Engineer: A methionine on a target helix faces the binder, with a leucine one turn away. It belongs to 6,7-dimethyl-8-ribityllumazine synthase from Alphaproteobacteria.

The target sequence is: MDSSLKSVLIVEAKFYPEISIDLADGAISVLDAKGFSFERVEVPGIFEIPQATKMFWESGSFCGSISLGCVIRGETDHYDHICREVSRKLMDLALEFRMPYGFGLITCENMEQARVRADKKQKDVGGRAAKACTTMISLKSRSY

The starting minibinder, 78 residues long, is: VTPEERRELARFLIQLLRNNINIVKSAEAQGGDGPEDRAFSAESHAFLRLMASTFEKYVLASQDPDLIRRFREVAGLI

Computed backbone of the complex, before any changes:
Amino acid sequence: MDSSLKSVLIVEAKFYPEISIDLADGAISVLDAKGFSFERVEVPGIFEIPQATKMFWESGSFCGSISLGCVIRGETDHYDHICREVSRKLMDLALEFRMPYGFGLITCENMEQARVRADKKQKDVGGRAAKACTTMISLKSRSY
Amino acid sequence: VTPEERRELARFLIQLLRNNINIVKSAEAQGGDGPEDRAFSAESHAFLRLMASTFEKYVLASQDPDLIRRFREVAGLI
Repeated sequence: MDSSLKSVLIVEAKFYPEISIDLADGAISVLDAKGFSFERVEVPGIFEIPQATKMFWESGSFCGSISLGCVIRGETDHYDHICREVSRKLMDLALEFRMPYGFGLITCENMEQARVRADKKQKDVGGRAAKACTTMISLKSRSY
Repeated sequence: VTPEERRELARFLIQLLRNNINIVKSAEAQGGDGPEDRAFSAESHAFLRLMASTFEKYVLASQDPDLIRRFREVAGLI
């Protein structure tokens, strides 16, 4: 088995550092348990996630990708539109590259919700994203 | 892009949507039903619907009636 085929790209928007730490902890816990290596890429905000994902996917040898980030309502006038547009761009990338993909972006009303959703002992959004990604990696490898 | 490549993409997208639905449903079954649990469930389902609406045009482009039917069945689970 070529170990480079089990490397997962993690792209992290670190606008809310406390939340980003917990999201990554959840995702990495799942990847470690399943025997995947990973490479982490940091970006300032969610708008940078699609571009970074594309750049690093094309330049590296990854078997899947996970996007991690947090957006809190009330910090922009167009919260729903912005979240939807980034999500669509990431889905388009998954289509373009047939990329096994885990979506770990928290969209919420306040910091308390963000903490609950990032905490791997509670909603574990980062772990959910890694489970989605690793399951799709397995399914793709069996679909010869 | 060949017709078989379009069908392969559609199959991949159906499985991706189903996988995400299963993960959300599993989390809902293990969680409580307080106000935060309901809010998170609502946000999770909104994300699933966005995923389905994004994938639909690619599944339709396959022109495969069985894949289109399967996609609609999976999306109906949201």

Analyst: Those are the target's Met91 and Leu95, and binder helices 1 and 2 lie across that surface. All structures and effects here come from computation, not experiment. Each step mutates the best binder so far, called the reference.

Engineer: Binder Ser53, in helix 2, grazes target Arg88. Would S53A mature affinity?

Analyst: No, predicted affinity stays flat. Alanine makes no lasting contact, so the serine probably contributes little. The start remains the reference.

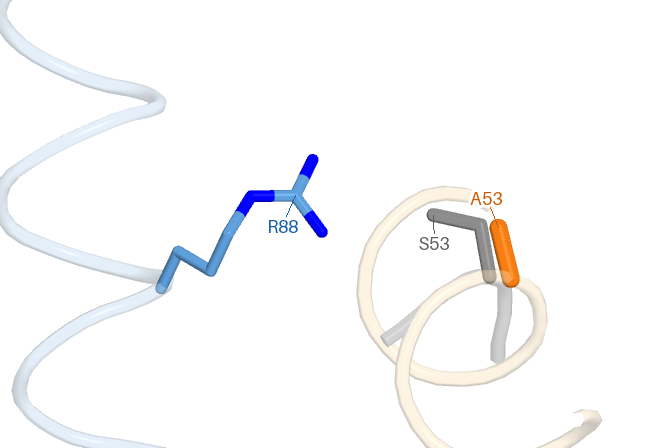
S53A near target Arg88, with the old side chain gray, the new one orange and target residues blue. The close-ups each come from a single predicted structure, whose polar contacts are dashed; only those that persist from model to model count as bonds in the text.

Engineer: Tyr58, in binder helix 2, rests on target Leu95. How does Y58F compare with the reference?

Analyst: It probably underperforms. The variant cannot be placed reliably, but since only a hydroxyl is removed, that group may make useful polar contacts.

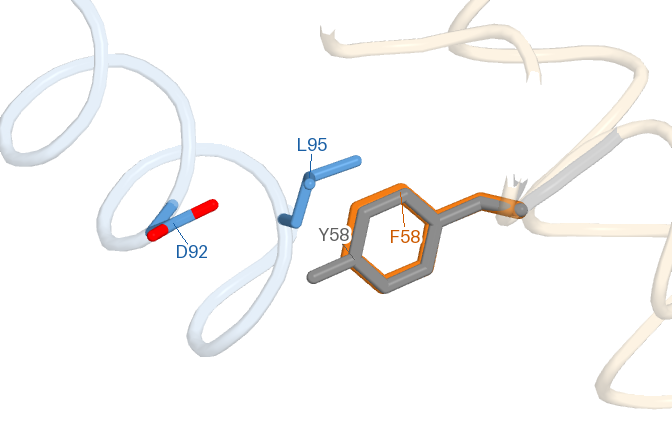
Y58F laid onto the reference pose, beside target Asp92 and Leu95.

Engineer: Val1, in the binder's opening loop, has no steady partner. Should V1R keep, gain or lose binding?

Analyst: It is likely to gain a great deal, and becomes the reference. Arginine only brushes target Leu95, which does not explain so large an effect.

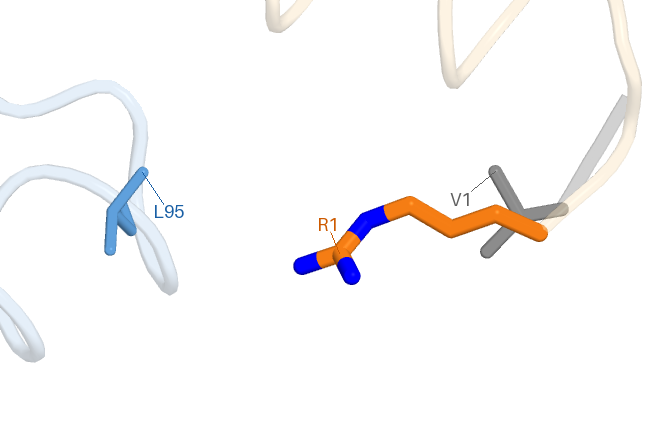
V1R beside target Leu95.

Engineer: Ile23, in binder helix 1, sits against target Arg128, Lys131 and Ala132. Does I23M bind more tightly or more loosely?

Analyst: More loosely, by prediction. Methionine keeps the first two contacts but loses Ala132, suggesting that branched isoleucine fits this spot better.

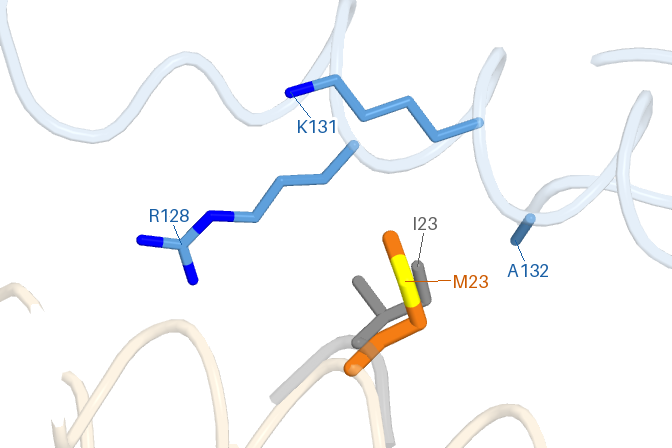
I23M with target Arg128, Lys131 and Ala132.

Engineer: In binder helix 2, Ser44 skims target Arg128, while Met51 contacts target Met91 and Phe103. Is S44D/M51F tolerated?

Analyst: No, predicted affinity falls sharply, and no dependable pose emerges. The rigid ring may crowd the site, or aspartate may be costly to shield from water; neither mutation is isolated.

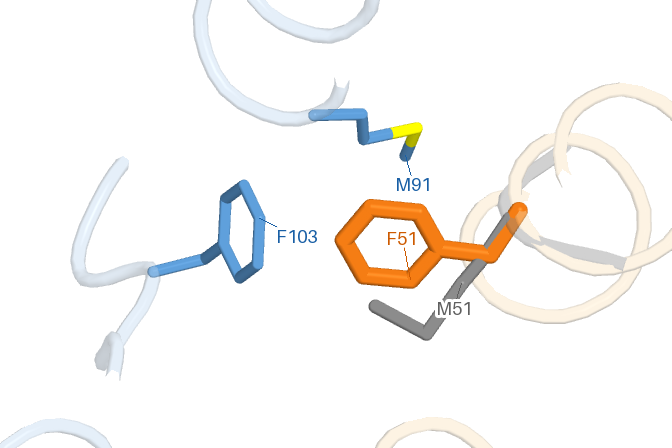
M51F laid onto the reference pose, with target Met91 and Phe103.

Engineer: Back at binder Ile23, against target Arg128, Lys131 and Ala132, would I23K mature affinity?

Analyst: No, it severely erodes predicted affinity and leaves the pose uncertain. Lysine, like methionine, lacks the branch, and its charge probably adds repulsion from the two basic neighbours.

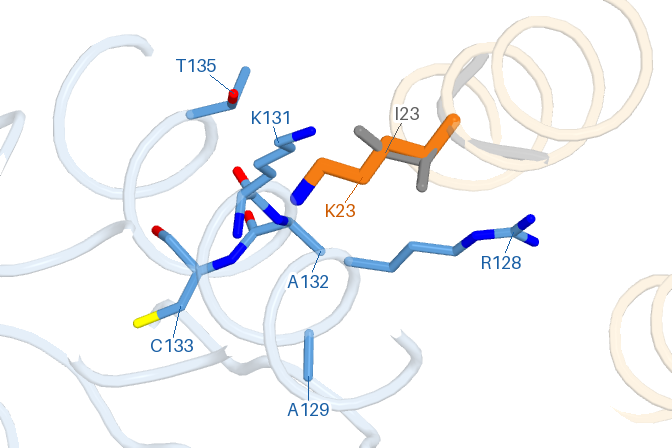
I23K laid onto the reference pose, near target Arg128, Lys131 and Ala132.

Engineer: Leu16, in binder helix 1, leans on target Met136. Evaluate L16M against the reference.

Analyst: It probably outperforms it by far, and is carried forward. Methionine keeps Met136 and adds target Ala94 and Tyr101, although binder Leu50 loses target Arg84. The longer, flexible chain seems to reach nonpolar surface that leucine cannot.

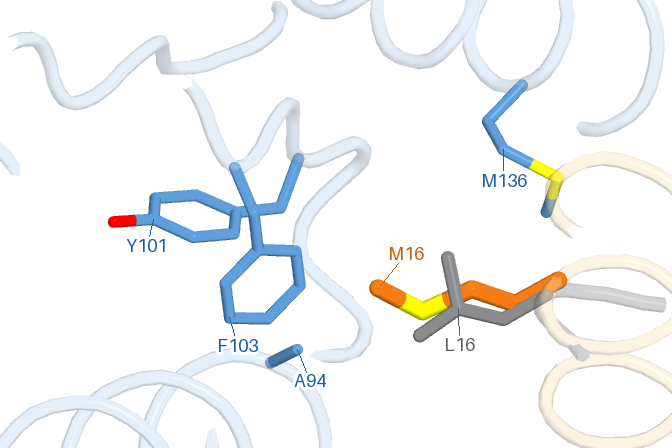
L16M among target Ala94, Tyr101, Phe103 and Met136.

Engineer: Leu9 and Leu13, in binder helix 1, both meet target Leu95. Is L9I/L13A expected to keep, gain or lose binding?

Analyst: A large gain is likely, and both mutations join the reference. Both positions still touch Leu95. Binder Ile9 and Glu8 now press against target Arg98, and binder Phe12 adds target Leu95 and Pro100. Less bulk may let the helix settle closer, but the credit belongs to the pair.

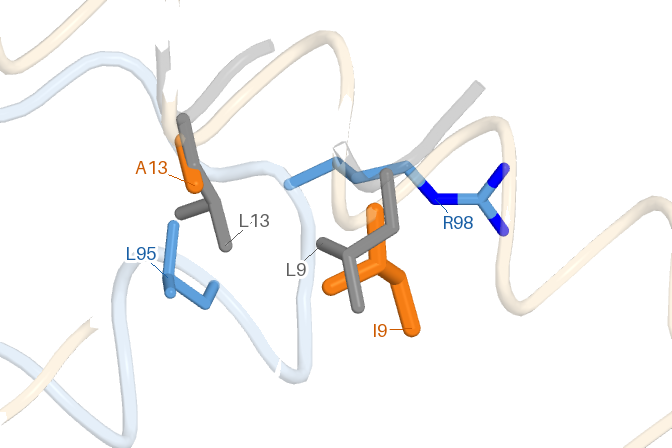
L9I/L13A with target Leu95 and Arg98.

Engineer: In helix 1, binder Glu8 forms a salt bridge with target Arg98. Binder Asn19 hydrogen-bonds to the target's Ala132 backbone and touches its Thr135 and Met136. Is E8R/N19I tighter or looser?

Analyst: Neither; it is predicted to bind about as well, and is not kept. Arg8 lies against Arg98 despite their like charges, and Ile19 meets target Thr135 and Leu139. Nonpolar contact may offset the lost polar bonds.

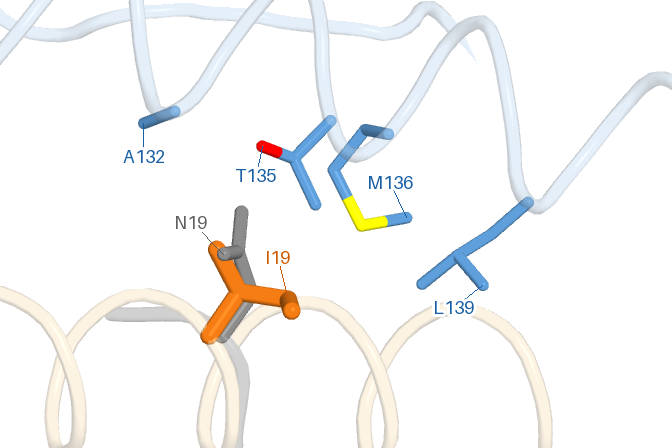
N19I with target Ala132, Thr135, Met136 and Leu139.

Engineer: Glu43, in binder helix 2, hydrogen-bonds to target Thr107. Is E43D tolerated?

Analyst: Yes, with predicted affinity unchanged, so the reference stands. The shorter acid pairs with target Arg117 instead, while binder Leu50 loses target Arg88, apparently an even trade.

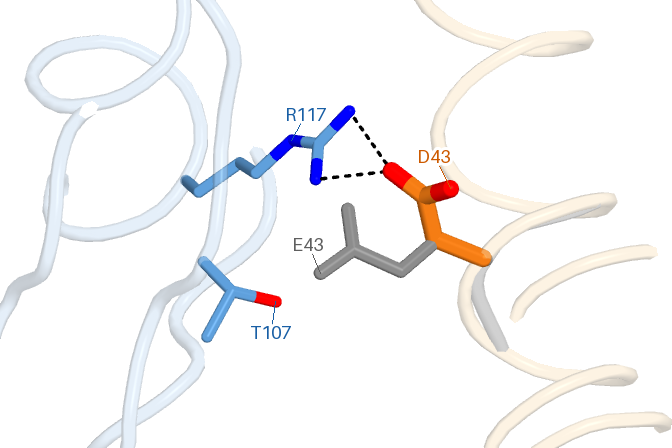
E43D with target Thr107 and Arg117.

Engineer: Phe12, in binder helix 1, covers target Leu95, Arg98, Met99, Pro100 and Met136. Would F12S count as affinity-maturing?

Analyst: No, computed affinity stays level, and phenylalanine remains. Serine only grazes Leu95 and Met136, and binder Ile9 and Gln15 lose contacts too. The contacts do not explain why this costs so little.

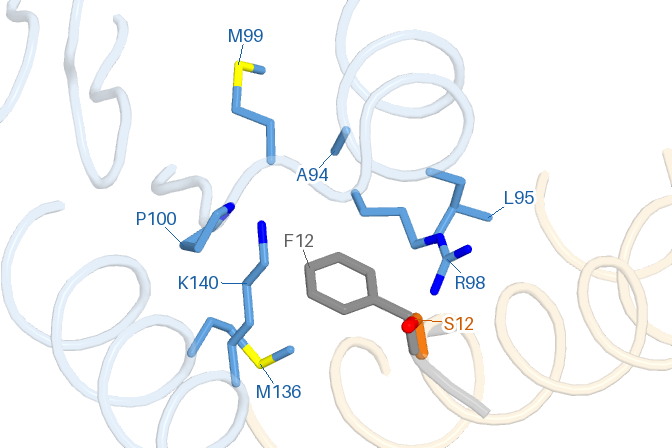
F12S with target Leu95, Arg98, Met99, Pro100 and Met136.

Engineer: Binder Glu8 both lies against target Arg98 and pairs with its charge. How does E8Y compare?

Analyst: It probably matches the reference, which stays. Tyrosine rests on Arg98 without a salt bridge, and binder Ile9 loses target Leu95. The charge pair again looks dispensable.

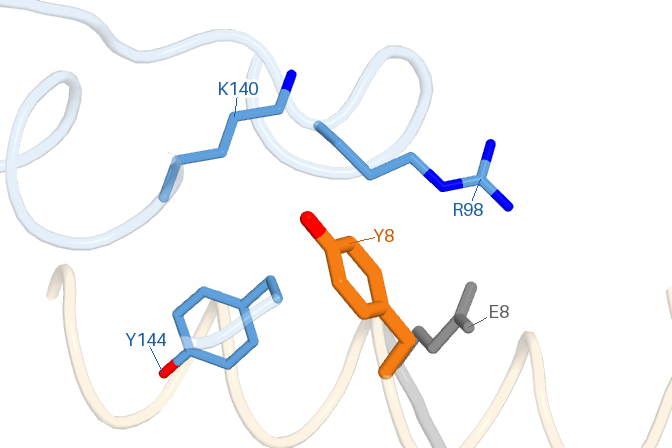
E8Y with target Arg98, Lys140 and Tyr144.

Engineer: Binder Asn19 bonds to the target's Ala132 backbone, and binder Glu43 to target Thr107. Should N19S/E43D keep, gain or lose binding?

Analyst: It is likely to keep it, without replacing the reference. Serine lightly touches target Thr135 and Met136, and aspartate again pairs with target Arg117. Neither original hydrogen bond seems essential.

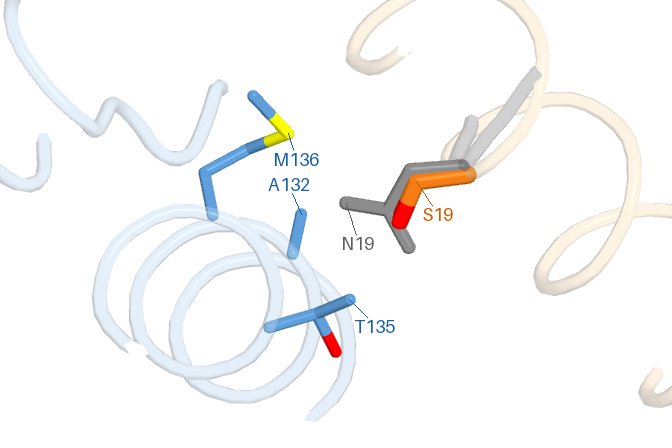
N19S with target Ala132, Thr135 and Met136.

Engineer: Gln15, in binder helix 1, contacts target Met136. Does Q15W tighten or loosen binding?

Analyst: Neither, by prediction, so glutamine stays. Tryptophan spans target Met136, Leu139 and Ser143, and binder Thr54 gains a hydrogen bond to target Arg88. These extra contacts bring no evident benefit.

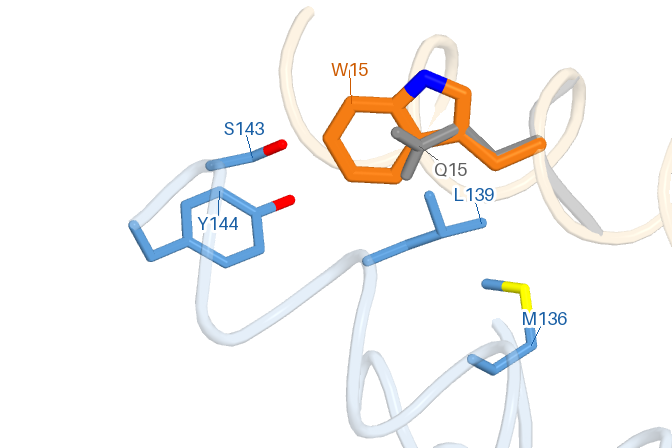
Q15W with target Met136, Leu139, Ser143 and Tyr144.

Engineer: Phe47, in binder helix 2, sits on target Met91 and Phe103. Is F47H tolerated?

Analyst: No, much of the predicted affinity is lost, and the variant has no trustworthy placement. A smaller, polar ring probably suits this hydrophobic patch poorly.

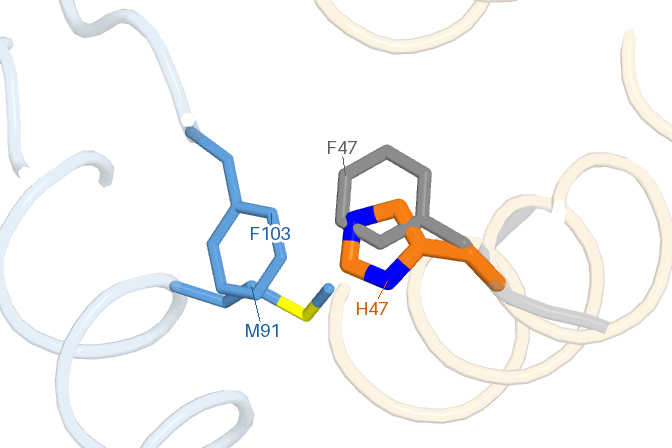
F47H laid onto the reference pose, with target Met91 and Phe103.

Engineer: Glu36, in binder helix 2, touches target Val116 and forms a salt bridge with target Arg117. Would E36F mature affinity?

Analyst: No, modelled affinity stays flat, and glutamate is retained. The ring lies on target Glu112 and Gln113 instead, perhaps compensating for the lost bridge.

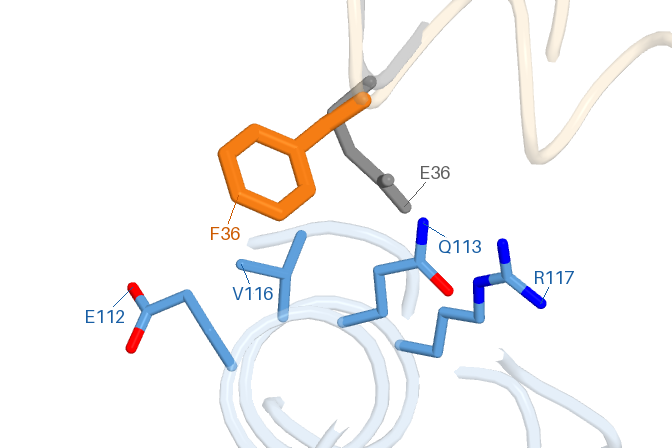
E36F with target Glu112, Gln113, Val116 and Arg117.

Engineer: Returning to binder Phe47, on target Met91 and Phe103, evaluate F47Y.

Analyst: It probably underperforms the reference by a wide margin, with no reliable pose. The added hydroxyl may clash or be buried without a partner. Together with histidine, this suggests the patch needs a wholly nonpolar ring.

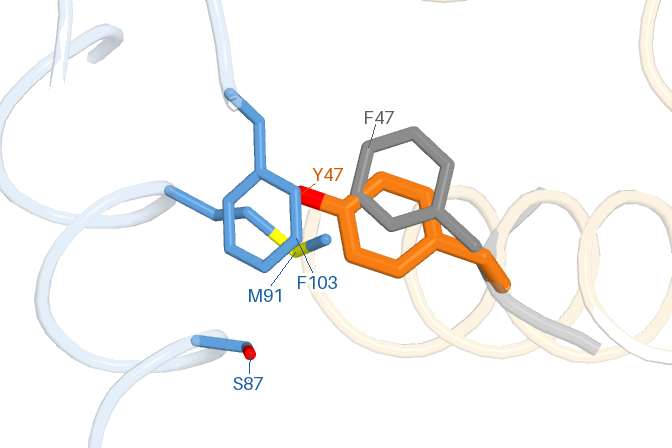
F47Y laid onto the reference pose, with target Ser87, Met91 and Phe103.

Engineer: In the reference, binder Arg1 now hydrogen-bonds to the target's Glu96 backbone, and Asn20, in binder helix 1, brushes target Ala132. Should R1Q/N20Y keep, gain or lose binding?

Analyst: It is likely to keep it, and neither mutation is adopted. Gln1 has no steady partner. Tyr20 bonds to the backbone of target Tyr101 and Phe103 and rests on Phe103 and Ala132, while binder Ile23 loses target Lys131. A gain at position 20 could be masking a loss at position 1.

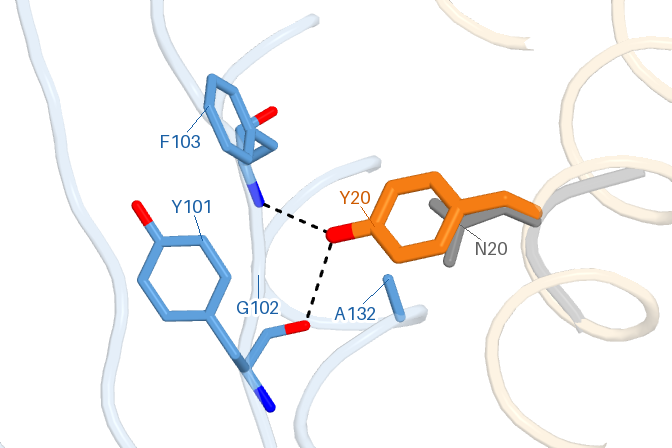
N20Y with target Tyr101, Gly102, Phe103 and Ala132.

Engineer: Binder Phe12 covers the patch around target Leu95 and Arg98, and shares target Met136 with binder Gln15. Is F12I/Q15S tighter or looser?

Analyst: Neither; expected binding is about the same. Isoleucine keeps Leu95 and Arg98, and serine skims target Met136 and Leu139. Binder Ile9 loses Leu95, and binder Arg1 nears the like-charged Arg98, but a new salt bridge from binder Glu5 to Arg98 may compensate.

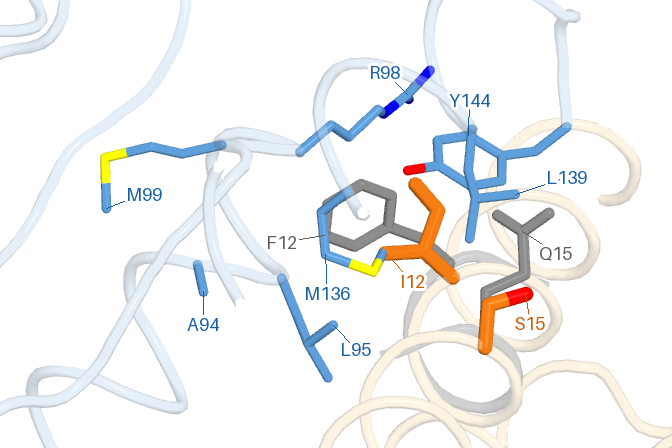
F12I/Q15S with target Leu95, Arg98, Met136 and Leu139.

Engineer: Which design is best overall?

Analyst: The one carrying V1R/L9I/L13A/L16M. It has a confidently modelled interface and is predicted to bind far better than the start.

Its sequence is: RTPEERREIARFAIQMLRNNINIVKSAEAQGGDGPEDRAFSAESHAFLRLMASTFEKYVLASQDPDLIRRFREVAGLI

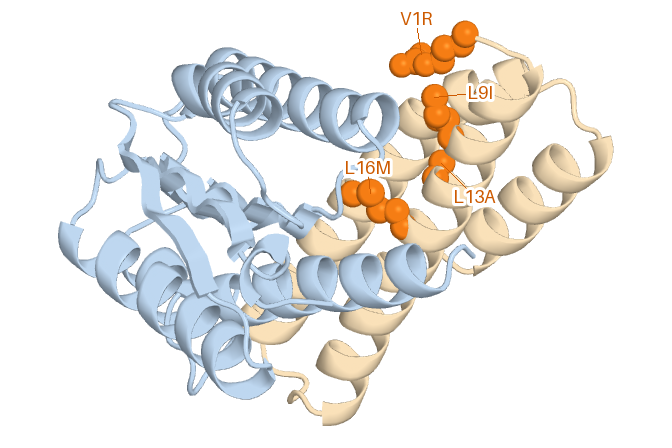
The final complex, with the target pale blue, the binder pale orange and side chains that differ from the start as orange spheres.

Engineer: What does this target want from a binder?

Analyst: The predictions favor closely fitted nonpolar side chains: binder Phe47 on target Met91 and Phe103, flexible Met16 reaching target Ala94, Tyr101 and Met136, and branched Ile23 against target Arg128, Lys131 and Ala132. Around target Leu95, they favor binder Ile9 together with a small Ala13, plus Tyr58, which hydrogen-bonds to target Asp92 and Glu96 in the final model. They also prefer arginine to valine at binder position 1, for unclear reasons.

Binder positions 8, 12, 15, 19, 36 and 43 accept the substitutions tried, so more contacts there need not mean stronger predicted binding. The predictions argue against polar rings at 47, methionine or lysine at 23, removing the hydroxyl at 58, and combining aspartate at 44 with phenylalanine at 51.